# Mutating a Helical Minibinder Against a Fish Glutaredoxin Domain

Target, a glutaredoxin domain-containing protein from Percomorphaceae: MPPIENDSGKTALKSRIQGLIDSNKVLVFSKSYCPFCIQVKDLFKELQVDCNVVELDLIEDGTNYQEMLLEMTGQRTVPNVFINKTHLGGCDKTMKAGNTIFTFQNG

Starting design, an 87-residue minibinder: DGMSRRERRRELRRIKREMRRLLRKLKRAFQNADDNHEEGEEQFQRAEDRLMRVIKRMLRRIERRTGRKVISPSTMMPAYMSVMLNQ

Predicted complex (target, then binder):
Amino acid sequence: MPPIENDSGKTALKSRIQGLIDSNKVLVFSKSYCPFCIQVKDLFKELQVDCNVVELDLIEDGTNYQEMLLEMTGQRTVPNVFINKTHLGGCDKTMKAGNTIFTFQNG
Amino acid sequence: DGMSRRERRRELRRIKREMRRLLRKLKRAFQNADDNHEEGEEQFQRAEDRLMRVIKRMLRRIERRTGRKVISPSTMMPAYMSVMLNQ
Repeated sequence: MPPIENDSGKTALKSRIQGLIDSNKVLVFSKSYCPFCIQVKDLFKELQVDCNVVELDLIEDGTNYQEMLLEMTGQRTVPNVFINKTHLGGCDKTMKAGNTIFTFQNG
Repeated sequence: DGMSRRERRRELRRIKREMRRLLRKLKRAFQNADDNHEEGEEQFQRAEDRLMRVIKRMLRRIERRTGRKVISPSTMMPAYMSVMLNQ
């Protein structure tokens, strides 16, 4: 009889999050009302970077996503940004990356 | 029911003041983030967690007094925050 893995929500959720990370060049886990999330989305729009957004406050499983992201990356906060499968970080890291591009363009 | 109508009104006023104070903290955390971006993001998360606990407490008290089922805190938080934080 083959073993059935009953690790239900955590394994499935981690696989779903990893699938999102792997299939999107720029992925932002977000909350629709969070001004830091809005700032990051506005930066990507200004830079003409297409990003995929998951609004954790608007999905039923959002709290579980946030806890799994903490386990996977060490970051609980939103925005939680991934670029090319690599964890970039939150608003601070994203704004600093964008500011570097702006400084080179003006300088 | 352990509270008079006057006591209930006073309790709700206290909860509303606490919610307004937390909303001001949320707005200030964003407005002052230029020097403290990572700290501001964490302060925002902590204030949001606190606000959720206050909302849960308020909804439980309303349900106990009225016997009516209330909207869940998870449904209320996004709607409330969108109204209160969006210009």

The site on the target centered on Tyr33, Cys34, Pro35 and Phe36, a largely hydrophobic patch. Lys31, Gln66 and the loop from Arg76 to Pro79 lay to one side, and Gln39, Gly90, Cys91, Asp92 and Met95 to the other. The binder met this surface mainly with helix 2, flanked by helices 1 and 3.

All structures and effects on binding came from computational prediction, not measurement.

## Design 1: Q45F

Gln45, in binder helix 2, hydrogen-bonded to target Gln66 and rested against Arg76 and Thr77. Q45F was predicted neither to help nor to hurt binding, so the starting design remained the current lead.

The phenylalanine kept only the contact with Arg76, and binder Asp49 lost its salt bridge to that residue. Small gains elsewhere, including binder Leu85 meeting target Pro35, may have compensated.

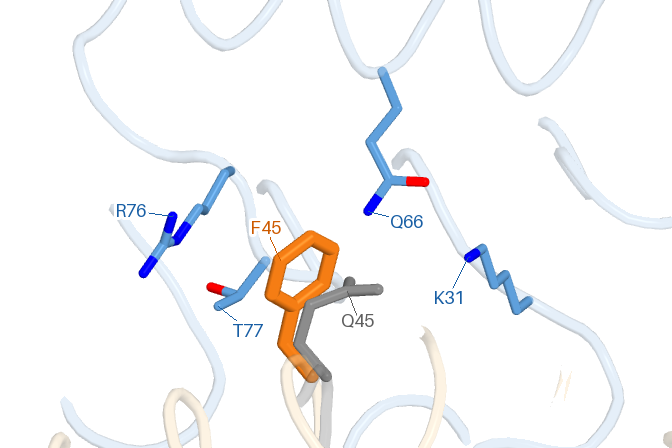
Q45F near target Gln66, Arg76 and Thr77, with the old side chain gray, the new one orange and target residues blue. The close-ups each come from a single predicted structure, whose polar contacts are dashed; only those that persist from model to model count as bonds in the text.

## Design 2: E48K

Binder Glu48, in helix 2, lay against target Lys31 and Tyr33, forming a salt bridge with the first and a hydrogen bond with the second. With E48K, predicted affinity fell.

No reliable bound structure emerged, but reversing the charge probably turned attraction to Lys31 into repulsion.

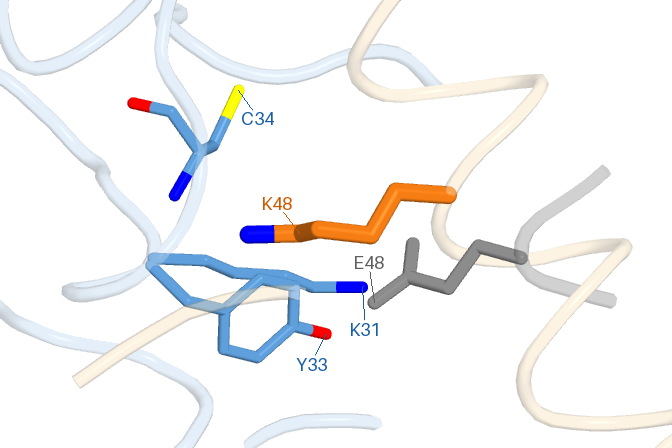
E48K laid onto the earlier design's pose, near target Lys31 and Tyr33.

## Design 3: E42D + E48F + S82T

Besides Glu48, this design changed two peripheral binder residues: Glu42 grazed target Thr77, and Ser82, in helix 3, grazed Tyr33. Adding E42D + E48F + S82T was expected to weaken binding.

The complex was too uncertain to interpret. Phenylalanine cannot form a salt bridge with Lys31, a plausible cost, though the other mutations may have contributed.

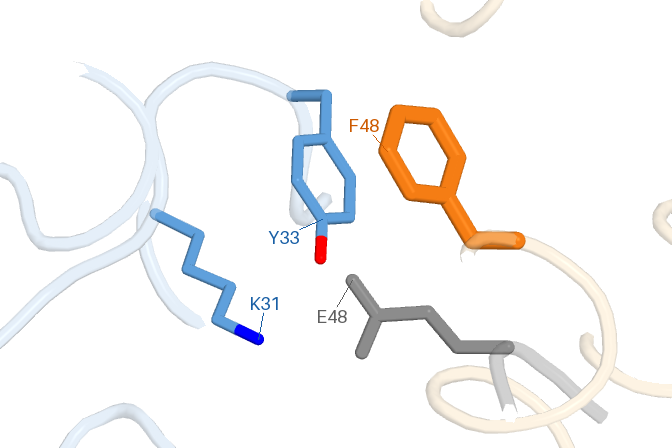
E48F beside target Lys31 and Tyr33.

## Design 4: H37W + E41F

In binder helix 2, His37 touched target Asp92 and Met95. Glu41 sat against Phe36, Gly90 and Cys91 and hydrogen-bonded to the backbone of Cys91 and Asp92. Predicted binding by H37W + E41F trailed that of the current lead.

The model could not settle on a placement. A carboxylate suits exposed backbone NH groups, whereas phenylalanine cannot satisfy them. The bulk of either new ring may also have interfered.

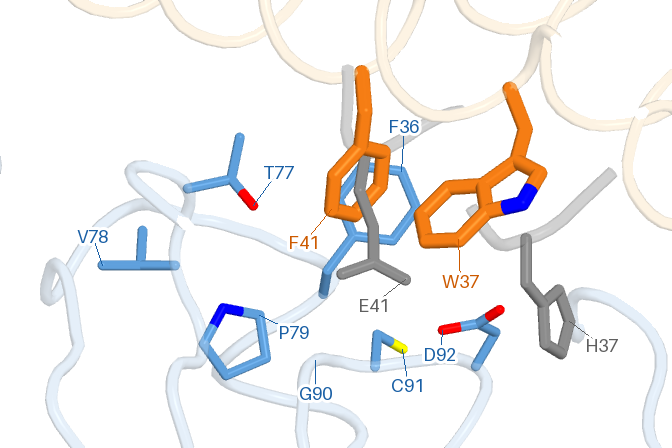
H37W + E41F near target Phe36, Gly90, Cys91 and Asp92.

## Design 5: E48Q

E48Q replaced the binder's partner for target Lys31 and Tyr33 with an amide of similar size. In the prediction, this hurt binding.

The bound geometry was uncertain. Since glutamine retains glutamate's shape and can still hydrogen-bond, the result suggested that the negative charge itself mattered.

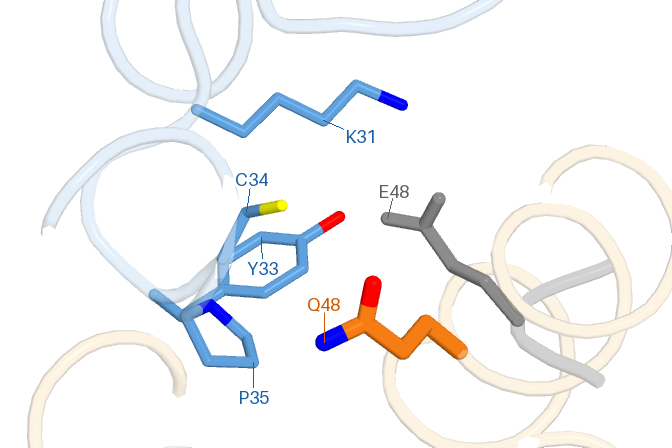
E48Q near target Lys31 and Tyr33.

## Design 6: F30M + E42D

Phe30, in binder helix 1, covered target Pro35, Phe36 and Gln39, while Glu42 only brushed Thr77. With F30M + E42D, computed affinity dropped.

No dependable pose was found. Flexible methionine may cover proline and phenylalanine less well than a flat ring, but E42D was never tested alone and could share the blame.

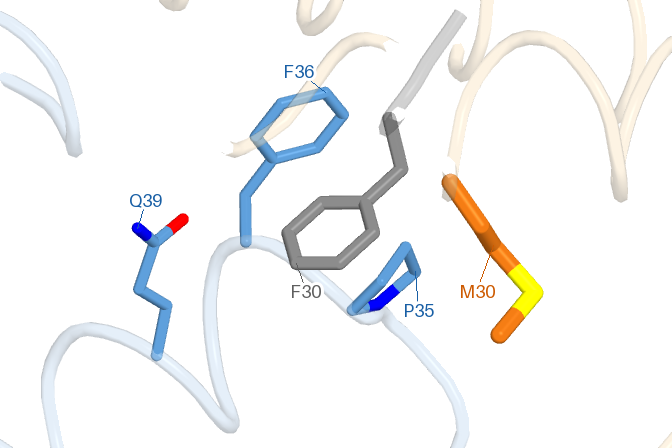
F30M facing target Pro35, Phe36 and Gln39.

## Design 7: E38L + Q45H + E48R

Binder Glu38 sat near the like-charged target Asp92, Gln45 bonded to Gln66, and Glu48 paired with Lys31. E38L + Q45H + E48R was expected to make binding weaker.

The binder could not be placed with confidence. Arginine facing Lys31 probably repeated the charge conflict of Design 2, obscuring any benefit from removing the acid at position 38.

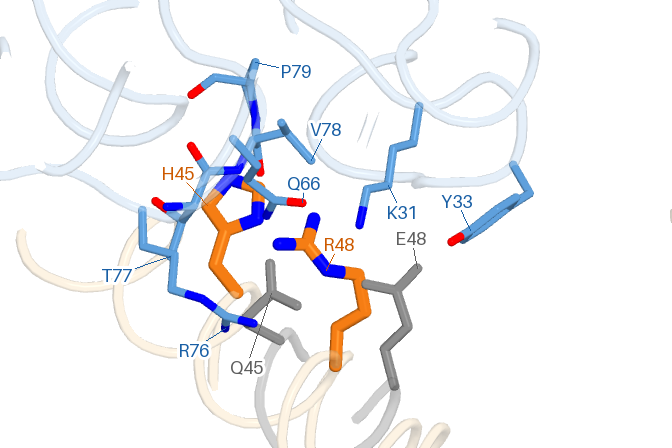
Q45H + E48R laid onto the earlier design's pose, near target Lys31, Tyr33, Gln66 and Arg76.

## Design 8: E38D + F44R

Binder Phe44, midway along helix 2, packed against target Cys34, Pro35 and Phe36, and Glu38 neighbored Asp92. Modelled binding by E38D + F44R fell short of the current lead's.

The structure was unreliable. Burying arginine's charge against a hydrophobic patch would be costly, although the effect of shortening Glu38 could not be separated out.

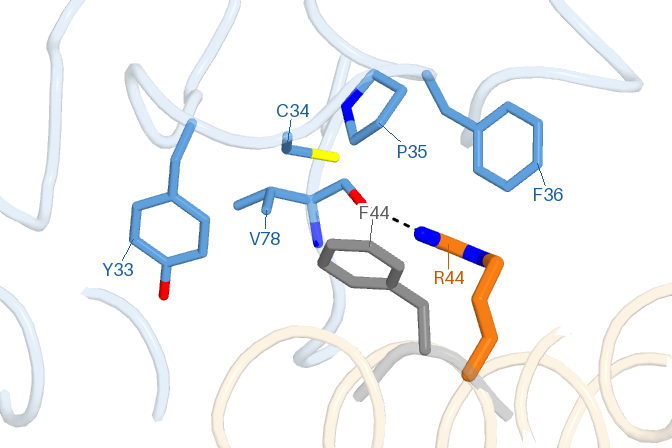
F44R beside target Cys34, Pro35 and Phe36.

## Design 9: L85W

Leu85, near the end of binder helix 3, made only glancing contact with target Tyr33. L85W was predicted to help binding, and this design became the current lead.

The tryptophan reached target Pro35. Aromatic rings pack well against proline, which probably outweighed the contacts lost between binder Phe44 and target Cys34, and between binder Pro78 and target Asp57.

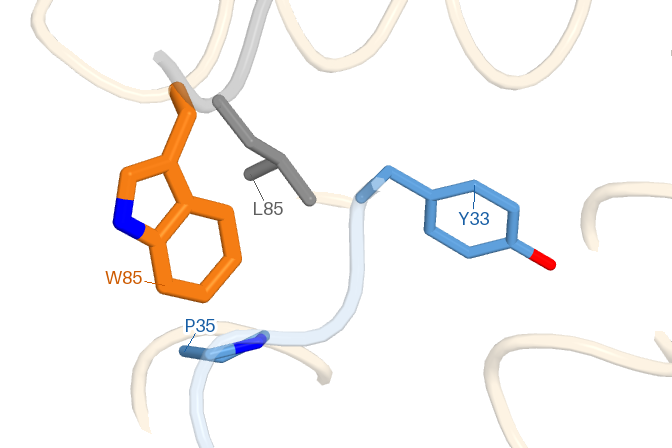
L85W near target Tyr33 and Pro35.

## Design 10: A29D + E48D + M81Y

Binder Ala29, in helix 1, skimmed target Phe36. Glu48 engaged Lys31 and Tyr33, and Met81, in helix 3, leaned on Tyr33. With A29D + E48D + M81Y, predicted affinity declined.

No trustworthy pose showed why. Asp48 preserved the charge, but a new acid near Phe36 or a bulky ring against Tyr33 might have fitted poorly.

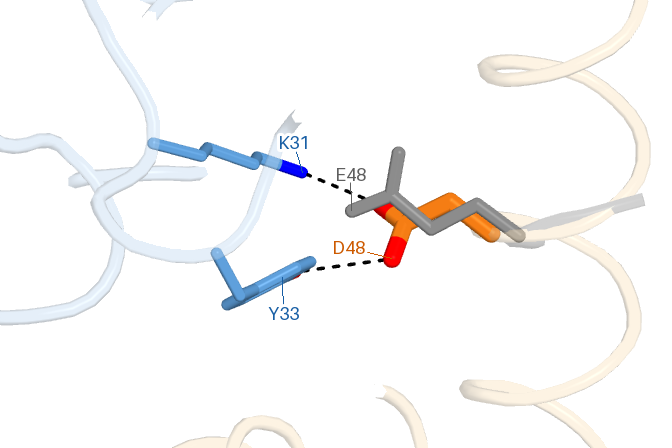
E48D beside target Lys31 and Tyr33.

## Design 11: Q45M

Binder Gln45 still hydrogen-bonded to target Gln66 and touched Arg76 and Thr77. Adding Q45M made little difference to expected binding, and the mutation was not kept.

Methionine preserved the packing but gave up the hydrogen bond. As in Design 1, the bond to Gln66 appeared dispensable.

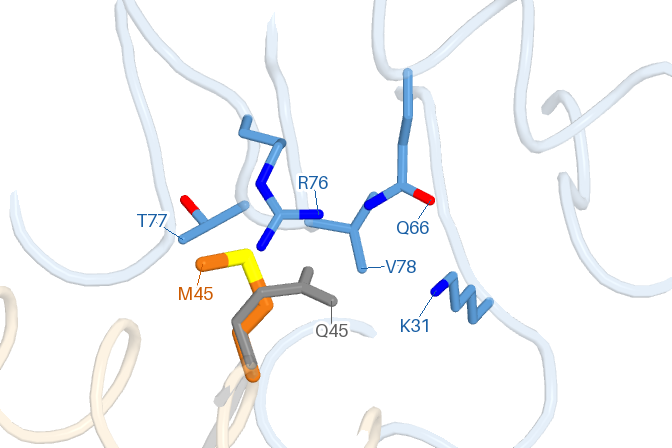
Q45M near target Gln66, Arg76 and Thr77.

## Design 12: F30W + H37K

Binder Phe30 covered target Pro35, Phe36 and Gln39, while His37 now touched only Asp92. Predicted binding by F30W + H37K surpassed that of the current lead, and both mutations joined L85W.

Trp30 met the same residues with a larger ring. Lys37 extended along target Phe36, Cys91, Asp92 and Met95 and hydrogen-bonded to Gln39, its charge plausibly suiting the nearby Asp92. Either mutation could have driven the gain. Binder Phe44 also regained target Cys34, while binder Glu38 lost a salt bridge to target Lys93 and binder Gln45 left target Arg76.

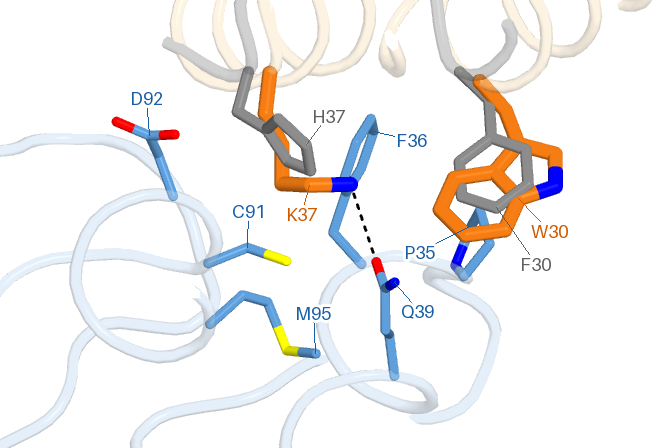
F30W + H37K near target Pro35, Phe36, Gln39 and Asp92.

## Design 13: K37Q + E38K + E42L

Binder Lys37 bonded to target Gln39 and lay along Phe36, Cys91, Asp92 and Met95. Glu38 was close to Asp92, and Glu42 grazed Thr77. K37Q + E38K + E42L was predicted to hurt binding badly.

The pose was too uncertain to assign a cause. Moving the positive charge one position along may have sacrificed Lys37's fit without replacing it.

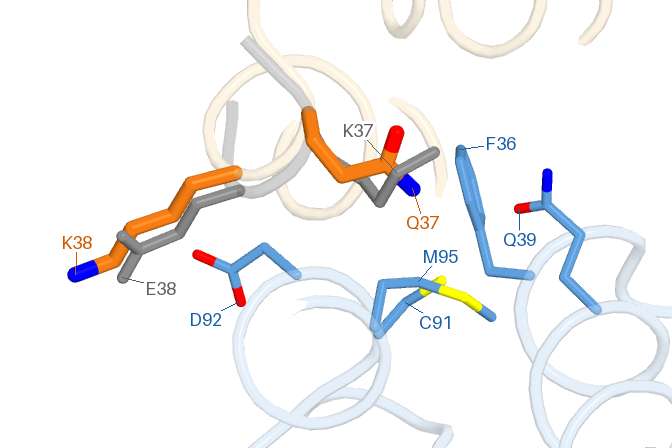
K37Q + E38K near target Gln39, Asp92 and Met95.

## Design 14: W30F + F44L + E48K

Binder Trp30 and Phe44 shared target Pro35 and Phe36, and Glu48 held Lys31 and Tyr33. With W30F + F44L + E48K, computed affinity fell sharply.

No convincing complex was obtained. E48K had already been unfavorable alone, and shrinking both hydrophobic side chains may have compounded the loss.

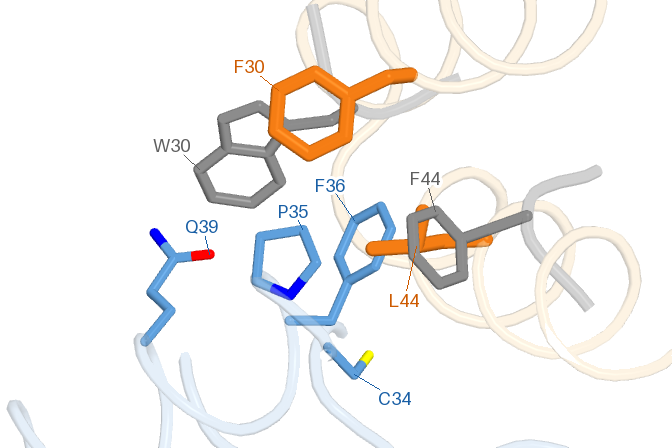
W30F + F44L laid onto the earlier design's pose, near target Cys34, Pro35 and Phe36.

## Design 15: Q45N + E48D + P78K

Binder Gln45 bonded to target Gln66 and touched Thr77, and Glu48 engaged Lys31 and Tyr33. Pro78, in binder helix 3, only brushed target Ser32, Tyr33, Asp57 and Leu58. Adding Q45N + E48D + P78K was expected to make binding much tighter, giving a new current lead.

Asn45 stayed against target Thr77 and hydrogen-bonded to the backbone of Val78. Asp48 kept the salt bridge to Lys31 and the hydrogen bond to Tyr33, while Lys78 bonded to Ser32 and packed against Tyr33. Binder Asp49 also paired with Lys31, and binder Met52 and Glu41 gained contact with target Tyr33 and Gly90, respectively, although binder Lys37 left Phe36.

The shorter side chains may have let helix 2 sit closer, but no single mutation could be credited. E48D had also appeared in Design 10, so its value could not be judged apart from its companions.

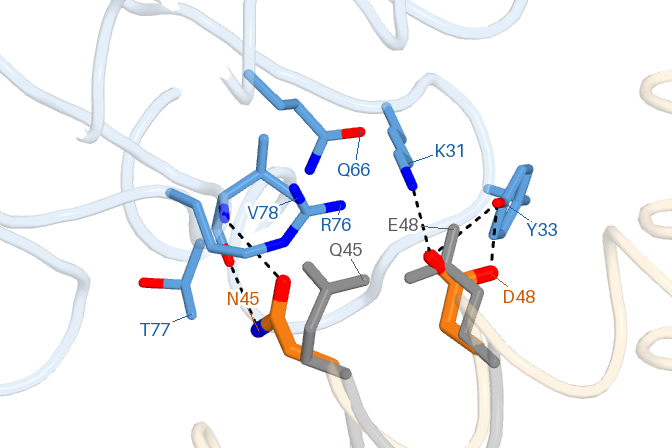
Q45N + E48D near target Lys31, Tyr33, Thr77 and Val78.

## Design 16: K37E + E41H

Binder Lys37 bonded to target Gln39 and touched Cys91, Asp92 and Met95. Glu41 gripped the backbone of Cys91 and Asp92. Predicted binding by K37E + E41H trailed far behind the current lead's.

Glu37 touched only Asp92, a like charge. His41 still packed against Phe36 and Cys91 but made no backbone hydrogen bonds. Binder Trp30 and Phe44 also lost contact with target Gln39 and Cys34, respectively. Repulsion and lost bonding probably both contributed.

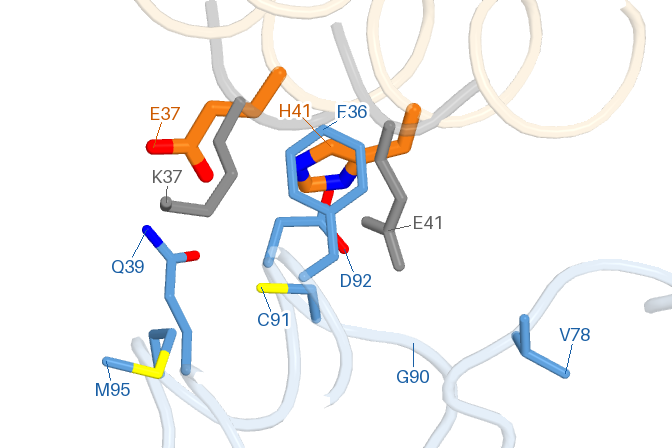
K37E + E41H near target Gln39, Cys91 and Asp92.

## What the target wants from a binder

The best was Design 15, carrying F30W + H37K + Q45N + E48D + P78K + L85W. It had a confidently modelled interface and was predicted to bind far better than the starting design.

Final sequence: DGMSRRERRRELRRIKREMRRLLRKLKRAWQNADDNKEEGEEQFNRADDRLMRVIKRMLRRIERRTGRKVISPSTMMKAYMSVMWNQ

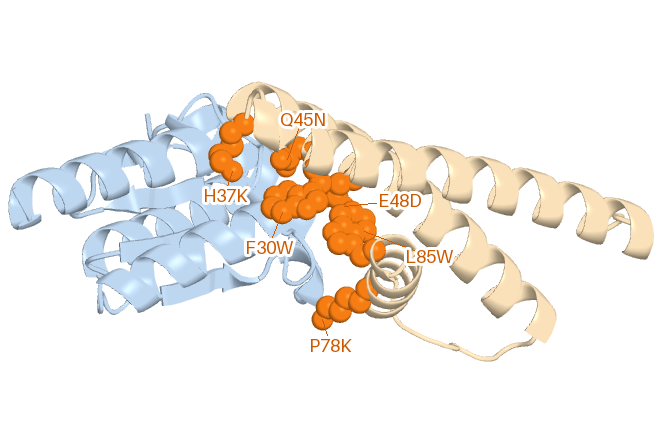
The final complex, with the target pale blue, the binder pale orange and side chains that differ from the start as orange spheres.

The predictions favored aromatic side chains at binder positions 30 and 44, covering target Pro35 and Phe36. Tryptophan at 85 was the only gain traced to one mutation, though its Pro35 contact was not evident in the final model. Binder Met52, Met77, Lys78 and Met81 gathered around target Tyr33.

Around this core, the predictions favored an acid at binder position 48 for target Lys31, supported by binder Asp49, and glutamate at 41 for the backbone of target Cys91 and Asp92. Lysine at 37 suited target Gln39 and Asp92. Position 45 tolerated hydrophobic replacements, but the best design used asparagine to reach the backbone of target Val78.

The clearest thing to avoid was a neutral or positive residue at binder position 48. On evidence from combined mutations only, the predictions also disfavored an acid at 37, a ring at 41, and nonaromatic residues at 30 or 44.